Designing a minibinder against the molecular chaperone DnaJ

Target, DnaJ or a portion of it: MQGVDPMTIIHECDRCNATGRVIETSDGFRCEGCYEEAQEQVRSEASCPECGRLGVTATGICYACENT

Starting binder, 94 residues: SEVERIREELEELRRQLRENRRIIDELKRMASPSSLLSVEAHERQLNENERAADVLARRVDRPGAAQRLEMGQRLADQTEADIMLLLSRIAAAQ

In silico complex, binder last:
């Protein structure tokens, strides 16, 4: 606490309640793990719009379609 | 045509991504150590948004292109909200 800039105040992750450094988003504070997990979950649950397979990469289509 | 509409909206999306890049560059100049993790995370998301738009540009005639365009627009809006929040907080702290 001593010597900590007010802008570096340790925050609590809104998802897992862990304290530490967080990513500030418009939806709240996230630790790096929860931030990445949320993005992975959205992609793994999405159906590829080109072929219908479950799971897309960051590009929005599945790995197989991306490589054709 | 639907393909022409997608191309037009993709151009608008790419303009938005360029503006988001400008904001990220500003944040990098302004960021203190306390906000650097956030700026880096949002830049990684912006990089992905830009790559997805580039891939879509080559696949506008493929099934689901309109759905991908809509998702890209939503992700760009989310990234914009994230980086504008940071910009406003950093500006308020000065």
């Amino acid at each position: 606490m001593q010597g900590v800039d007010p802008m570096t105040i340790i925050h609590e992750c809104d998802r897992c309640n862990a304290t530490g450094r967080v990513i500030e988003t418009s939806d709240g504070f996230r630790c790096e793990g929860c931030y990445e997990e949320a993005q992975e979950q959205v992609r793994s649950e999405a159906s590829c719009p080109e072929c219908g397979r479950l799971g897309v990469t960051a590009t929005g289509i599945c790995y197989a379609c991306e490589n054709t | 045509s639907e393909v022409e509409r997608i191309r037009e909206e993709l151009e608008e999306l790419r303009r938005q991504l360029r503006e988001n890049r400008r904001i990220i560059d500003e944040l990098k100049r302004m960021a203190s150590p306390s906000s650097l993790l956030s700026v880096e995370a949002h830049e990684r998301q912006l990089n992905e948004n830009e790559r997805a738009a580039d891939v879509l540009a080559r696949r506008v005639d493929r099934p689901g292109a309109a759905q991908r365009l809509e998702m890209g627009q939503r992700l760009a809006d989310q990234t914009e909200a994230d980086i504008m929040l940071l910009l406003s907080r950093i500006a308020a702290a000065q």

The binder's second and third helices and their connecting loop cover an extended site. At one end lies the target's stretch from Arg21 to Ser26, in the middle a helix bearing Glu32, Tyr35, Gln39 and Arg43, and at the other end loops bearing Pro49, Glu50, Thr59 and Ile61.

All structures here, and the direction of every change in binding, are computed predictions that no measurement has confirmed. Each design is made from the current lead, initially the starting binder, and compared with it. Replacements are always in the binder.

1. What happens with lysine in place of Leu37, which rests against the target's Arg21, Val22 and Ile23? Result: The modelled interaction gets weaker. Lysine forms a salt bridge with target Glu32 but leaves Val22 and Ile23, suggesting that the charge pair does not repay the lost nonpolar packing.

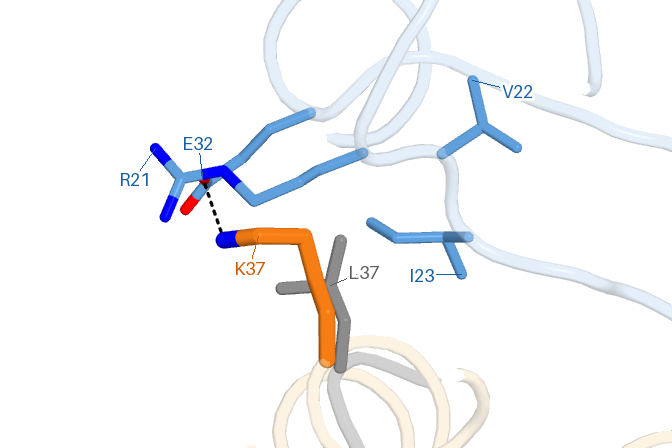
Lysine (orange) in place of Leu37 (gray), with target Arg21, Val22, Ile23 and Glu32 (blue). The close-ups each come from a single predicted structure, whose polar contacts are dashed; some don't hold up in repeat predictions, and the text doesn't count them.

2. How does arginine fare in place of Val55, which touches target Thr59? Result: It is predicted to weaken binding. Arginine keeps that contact and pairs with target Glu66, but losses elsewhere, including the hydrogen bond from binder Gln45 to target Gln39, may outweigh the gain.

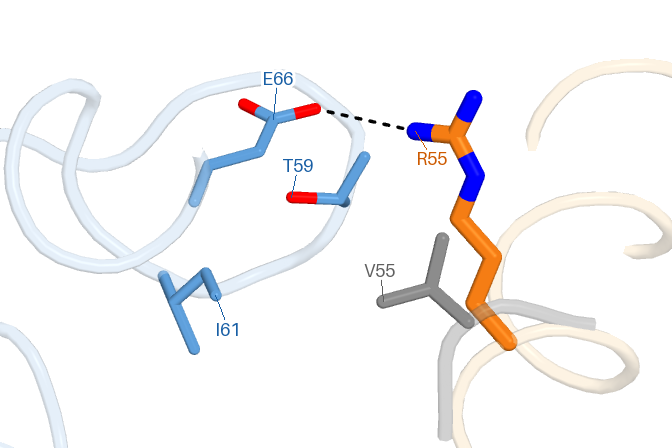
Arginine in place of Val55, with target Thr59, Ile61 and Glu66.

3. Binder Arg44 forms a salt bridge with target Glu32, while Gly64 grazes target Pro49. What follows from histidine in place of Arg44 and valine in place of Gly64? Result: The modelled interaction gets far weaker, and the binder cannot be placed reliably. A lost charge pair or crowding at the former glycine could be responsible.

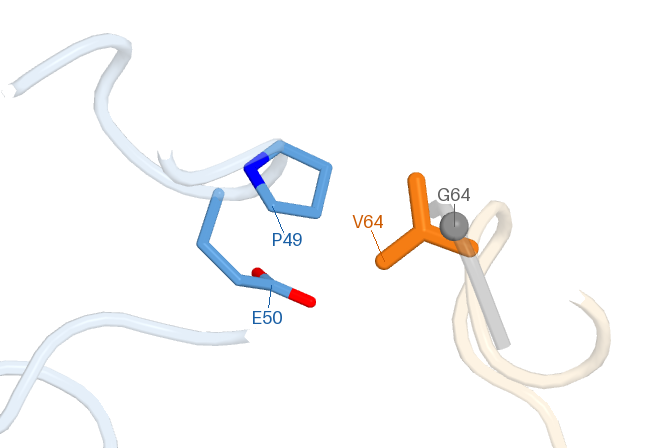
Valine in place of Gly64, with target Pro49 and Glu50.

4. Binder Ser34 touches target Met7 and hydrogen-bonds to its backbone, and Leu37 covers target Arg21 through Ile23. What about tyrosine in place of each? Result: The pair is predicted to strengthen binding, and this becomes the current lead. Tyr37 keeps leucine's partners, while Tyr34 only brushes target Pro6 and Ile9. Binder Ala41 and His42 gain hydrogen bonds to target Tyr35, which may help, although these also appear in design 2. Neither tyrosine can be credited alone.

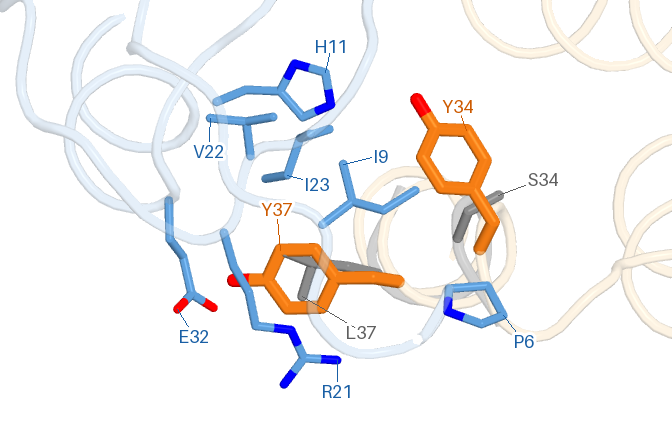
Tyrosines in place of Ser34 and Leu37, with target Pro6, Ile9 and Arg21 through Ile23.

5. Does glutamine in place of Leu75, which just reaches target Gln39, make a difference? Result: The modelled interaction stays about the same, so leucine remains. Glutamine hydrogen-bonds to Gln39, and binder Gln78 to target Ser26, but these bonds may only repay the cost of taking polar groups out of water.

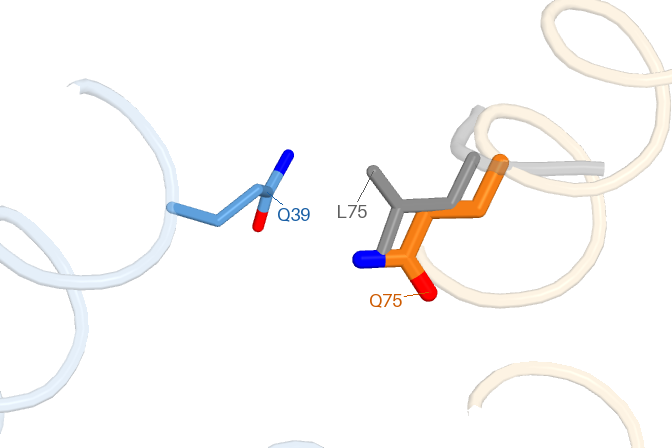
Glutamine in place of Leu75, with target Gln39.

6. What does glutamate do in place of Ala52, a small residue lying against target Thr59? Result: Predicted binding weakens. Glutamate still touches Thr59 but finds no charged partner, and nearby binder Arg51, Val55 and Arg59 lose contacts. The larger, charged side chain probably disturbs its neighbours.

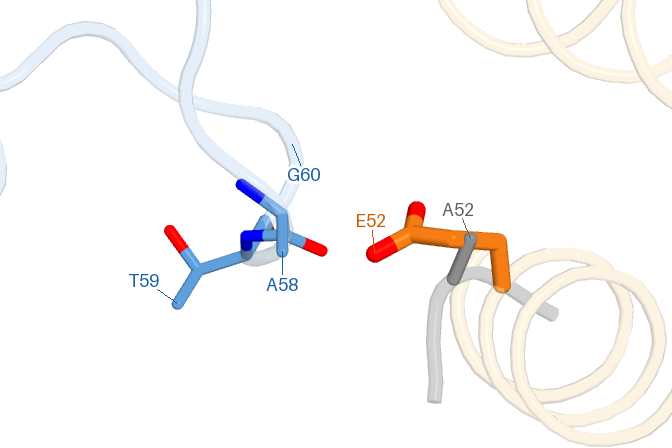
Glutamate in place of Ala52, with target Ala58, Thr59 and Gly60.

7. Binder Ala41 nestles against target Ile23 and Tyr35, Gln45 meets target Gln39, and Pro63 skims target Pro49 and Glu50. What comes of methionine in place of both Ala41 and Gln45, with asparagine in place of Pro63? Result: The modelled interaction gets much weaker. All three keep their partners, but Met41 also reaches target Glu32, and binder Arg44 and Arg51 lose their salt bridges. Crowding at position 41 is one possible cause.

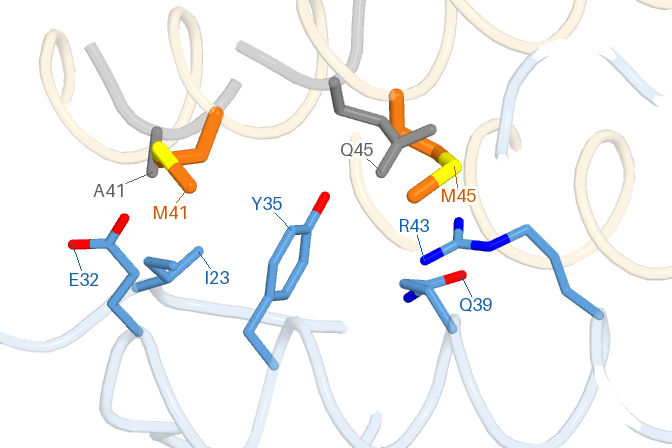
Methionines in place of Ala41 and Gln45, with target Ile23, Glu32, Tyr35 and Gln39.

8. Binder Asp82 touches target Thr25 and hydrogen-bonds to the backbone and side chain of target Ser26. How does leucine do in its place? Result: It is predicted to weaken binding greatly. Leucine makes no lasting contact with the target. Though similar in shape to aspartate, its side chain cannot accept hydrogen bonds, which likely explains the loss.

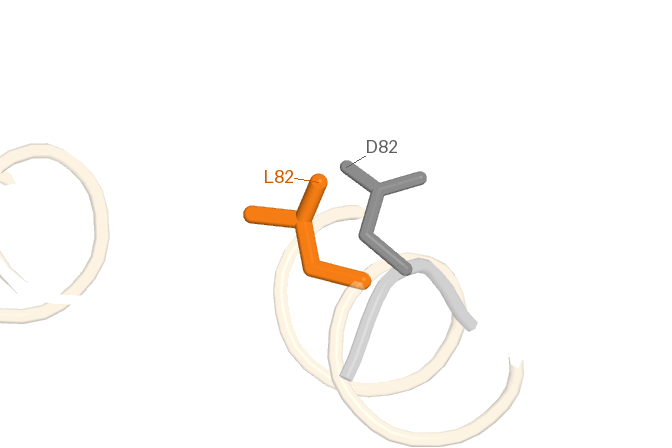
Leucine in place of Asp82, with the old binder laid onto the new pose and no target residue near enough to draw.

9. Binder Tyr37 covers target Arg21 through Ile23, His42 hydrogen-bonds to target Tyr35 and the Glu24 backbone, and Arg68 pairs with target Glu50. What if we put leucine in place of Tyr37, phenylalanine in place of His42 and isoleucine in place of Arg68? Result: The modelled interaction gets weaker. Each new side chain still meets the target, but those hydrogen bonds and the salt bridge vanish, as does the bond from binder Ser38 to target Glu24. Together, the polar losses may be the cause.

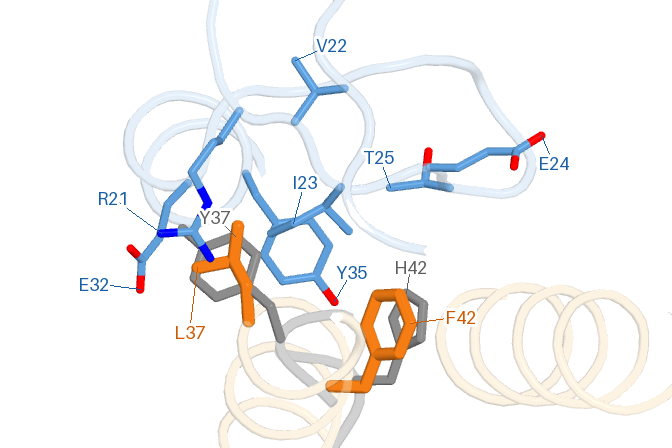
Leucine in place of Tyr37 and phenylalanine in place of His42, with target Arg21 through Thr25, Glu32 and Tyr35.

10. What is the effect of arginine in place of Ser35, which has no stable target partner, and valine in place of Leu85, which touches target Glu24? Result: Predicted binding is essentially unchanged, and neither is kept. Arg35 pairs with Glu24 while Val85 moves to target Ser26, so gain and loss may cancel.

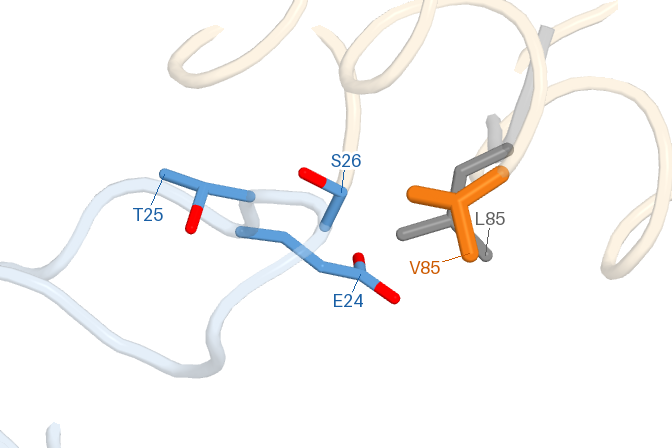
Valine in place of Leu85, with target Glu24, Thr25 and Ser26.

11. What about lysine in place of Arg44, the partner of target Glu32, and alanine in place of Val55, beside target Thr59? Result: The modelled interaction gets far weaker. Lysine keeps the charge but not the salt bridge, alanine hardly reaches Thr59, and binder Arg59 and Arg62 lose contacts. Shorter reach at either position could be to blame.

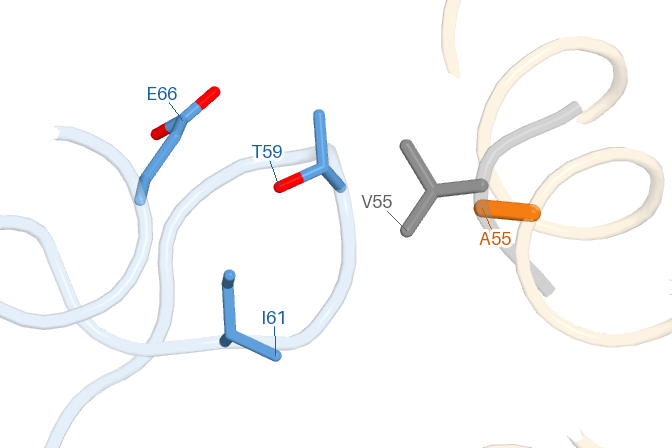
Alanine in place of Val55, with target Thr59, Ile61 and Glu66.

12. Binder Glu48 pairs with target Arg43, Gln78 grazes target Gln39, and Leu85 touches target Glu24. How does a design fare with leucine in place of Glu48, lysine in place of Gln78 and valine in place of Leu85? Result: The set is predicted to weaken binding. Lys78 gains a salt bridge to target Asp27, but the one to Arg43 disappears. Since design 10 tolerates Val85, suspicion falls on the other replacements, especially the loss of Glu48.

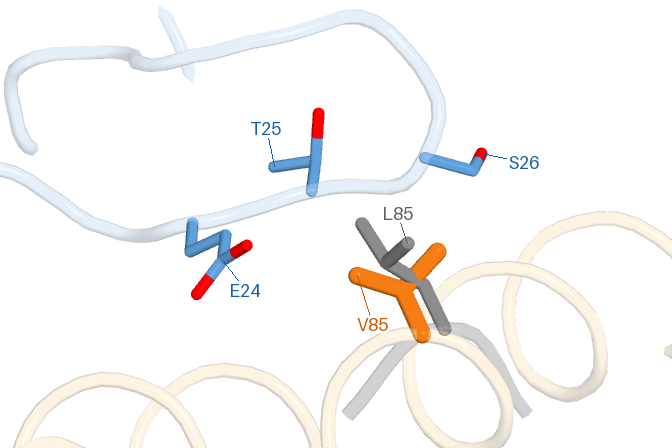
Valine in place of Leu85, with target Glu24 through Ser26.

13. Binder His42 bonds to target Glu24 and Tyr35, Arg59 engages target Glu50, Ile61 and Cys65, and Pro63 skims target Pro49 and Glu50. What happens with asparagine in place of His42 and phenylalanine in place of both Arg59 and Pro63? Result: The modelled interaction gets much weaker, and no dependable arrangement of the complex emerges. Disturbing polar contacts at both ends of the site may be too much.

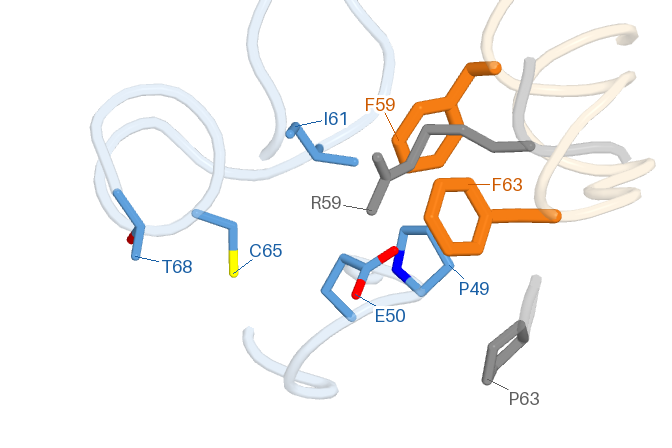
Phenylalanines in place of Arg59 and Pro63, with target Pro49, Glu50, Ile61 and Cys65.

14. Binder Glu26 has no regular target contact, Tyr37 covers target Arg21 through Ile23, and Arg68 pairs with target Glu50 while touching Gly60 and Ile61. What follows from arginine in place of Glu26, leucine in place of Tyr37 and tyrosine in place of Arg68? Result: The modelled interaction gets stronger, making this the current lead. The binder shifts, and Tyr68 lies against target Pro49, Val56 and Gly60, hydrogen-bonding to the Gly60 backbone. Leu37 adds contact with target Glu32, and Arg26 stays unengaged. Tyrosine's ring and hydroxyl plausibly suit these loops, though its contribution is not isolated.

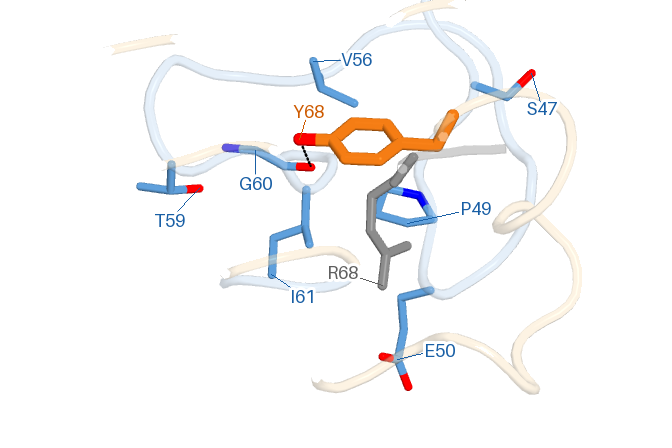
Tyrosine in place of Arg68, with target Pro49, Glu50, Val56, Gly60 and Ile61.

15. How does leucine do in place of Gln45, which touches and hydrogen-bonds to target Gln39? Result: The modelled interaction holds roughly level, and glutamine stays. Leucine preserves the packing without the bond, suggesting that this bond adds little.

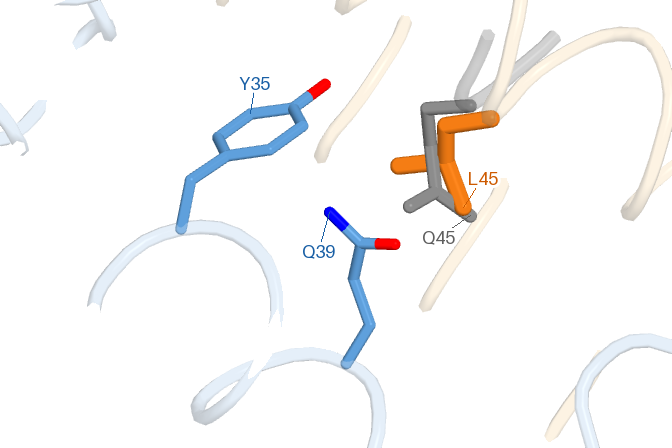
Leucine in place of Gln45, with target Tyr35 and Gln39.

16. Binder Leu37 meets target Arg21 through Ile23 and Glu32, Arg44 pairs with that same Glu32, and Ala65 brushes target Pro49. What comes of valine in place of Leu37 and leucine in place of both Arg44 and Ala65? Result: Predicted binding weakens sharply, leaving the binder's position uncertain. As in designs 3 and 11, losing Arg44 is a plausible cause, but other replacements always accompany it.

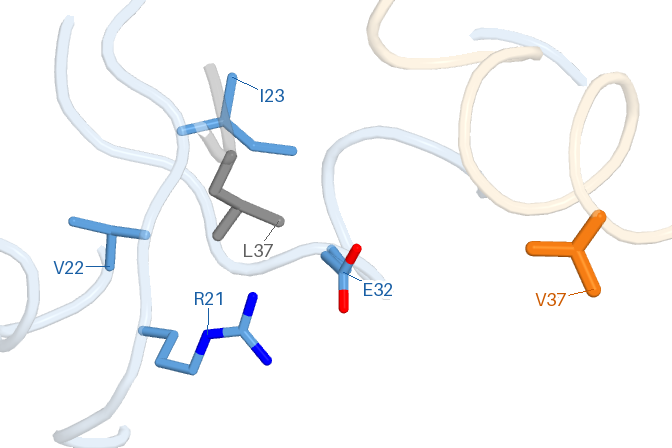
Valine in place of Leu37, laid onto the earlier design's pose, with target Arg21 through Ile23 and Glu32.

17. Binder Leu75 now rests against target Val42. What does glutamine do in its place in this setting? Result: It is predicted to strengthen binding, giving a new current lead. Glutamine keeps the Val42 contact and hydrogen-bonds to target Gln39. In design 5 it makes the bond without that packing, so the shifted binder may now let it do both jobs.

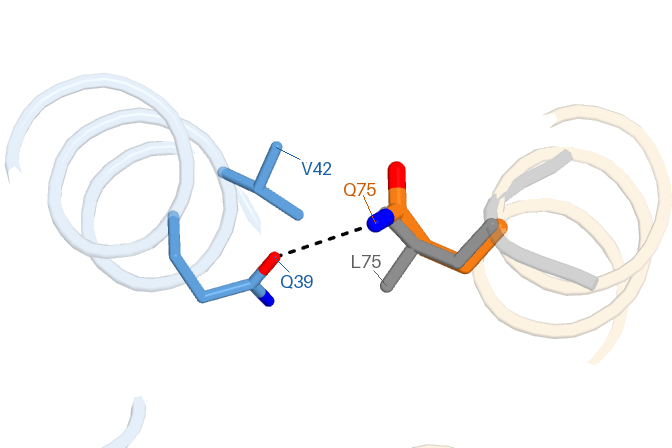
Glutamine in place of Leu75, with target Gln39 and Val42.

18. What about glutamate in place of Asp82, which touches target Thr25 and hydrogen-bonds to Ser26? Result: The modelled interaction gets far weaker. Glutamate keeps these contacts, but the binder shifts, and its Leu37, Ala41 and His42 lose contacts while other residues gain some. Accommodating the longer side chain probably pushes the interface out of alignment.

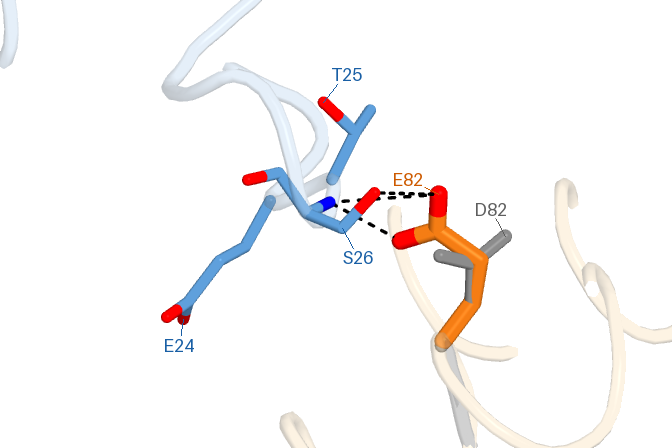
Glutamate in place of Asp82, with the old binder laid onto the new pose beside target Glu24, Thr25 and Ser26.

The best overall is design 17, predicted to bind far more strongly than the start, with a confidently modelled interface. It carries Arg26, Tyr34, Tyr68 and Gln75, with position 37 back to leucine.

Final sequence: SEVERIREELEELRRQLRENRRIIDRLKRMASPYSLLSVEAHERQLNENERAADVLARRVDRPGAAQYLEMGQRQADQTEADIMLLLSRIAAAQ

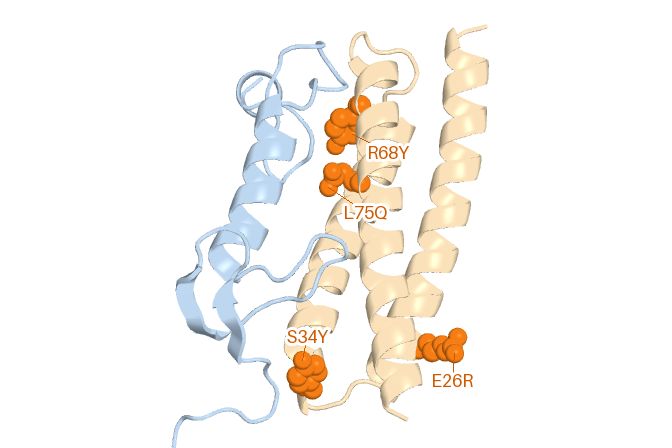
The final complex, with the target pale blue, the binder pale orange and side chains that differ from the start as orange spheres.

What does this target want from a binder? Along the target's Arg21 to Ser26 stretch, the predictions favor aspartate at binder position 82, where both length and hydrogen bonding seem to matter, and leucine or tyrosine at 37. Less directly, they support a small Ala41 and a hydrogen-bonding His42.

Along the target's helix, they favor binder Glu48 opposite target Arg43, and glutamine at 75 when it can reach both target Gln39 and Val42. Keeping binder Arg44 looks prudent, although its salt bridge is not among the final design's main contacts. At the target's far loops, the favored design offers Arg59 and Arg62 to target Glu50, and Tyr68 to target Pro49 and Gly60.

The predictions disfavor lysine at binder position 37, glutamate at 52, arginine at 55, and leucine or glutamate at 82. Above all, they favor new contacts that preserve the existing fit, since an added salt bridge or hydrogen bond is often not enough.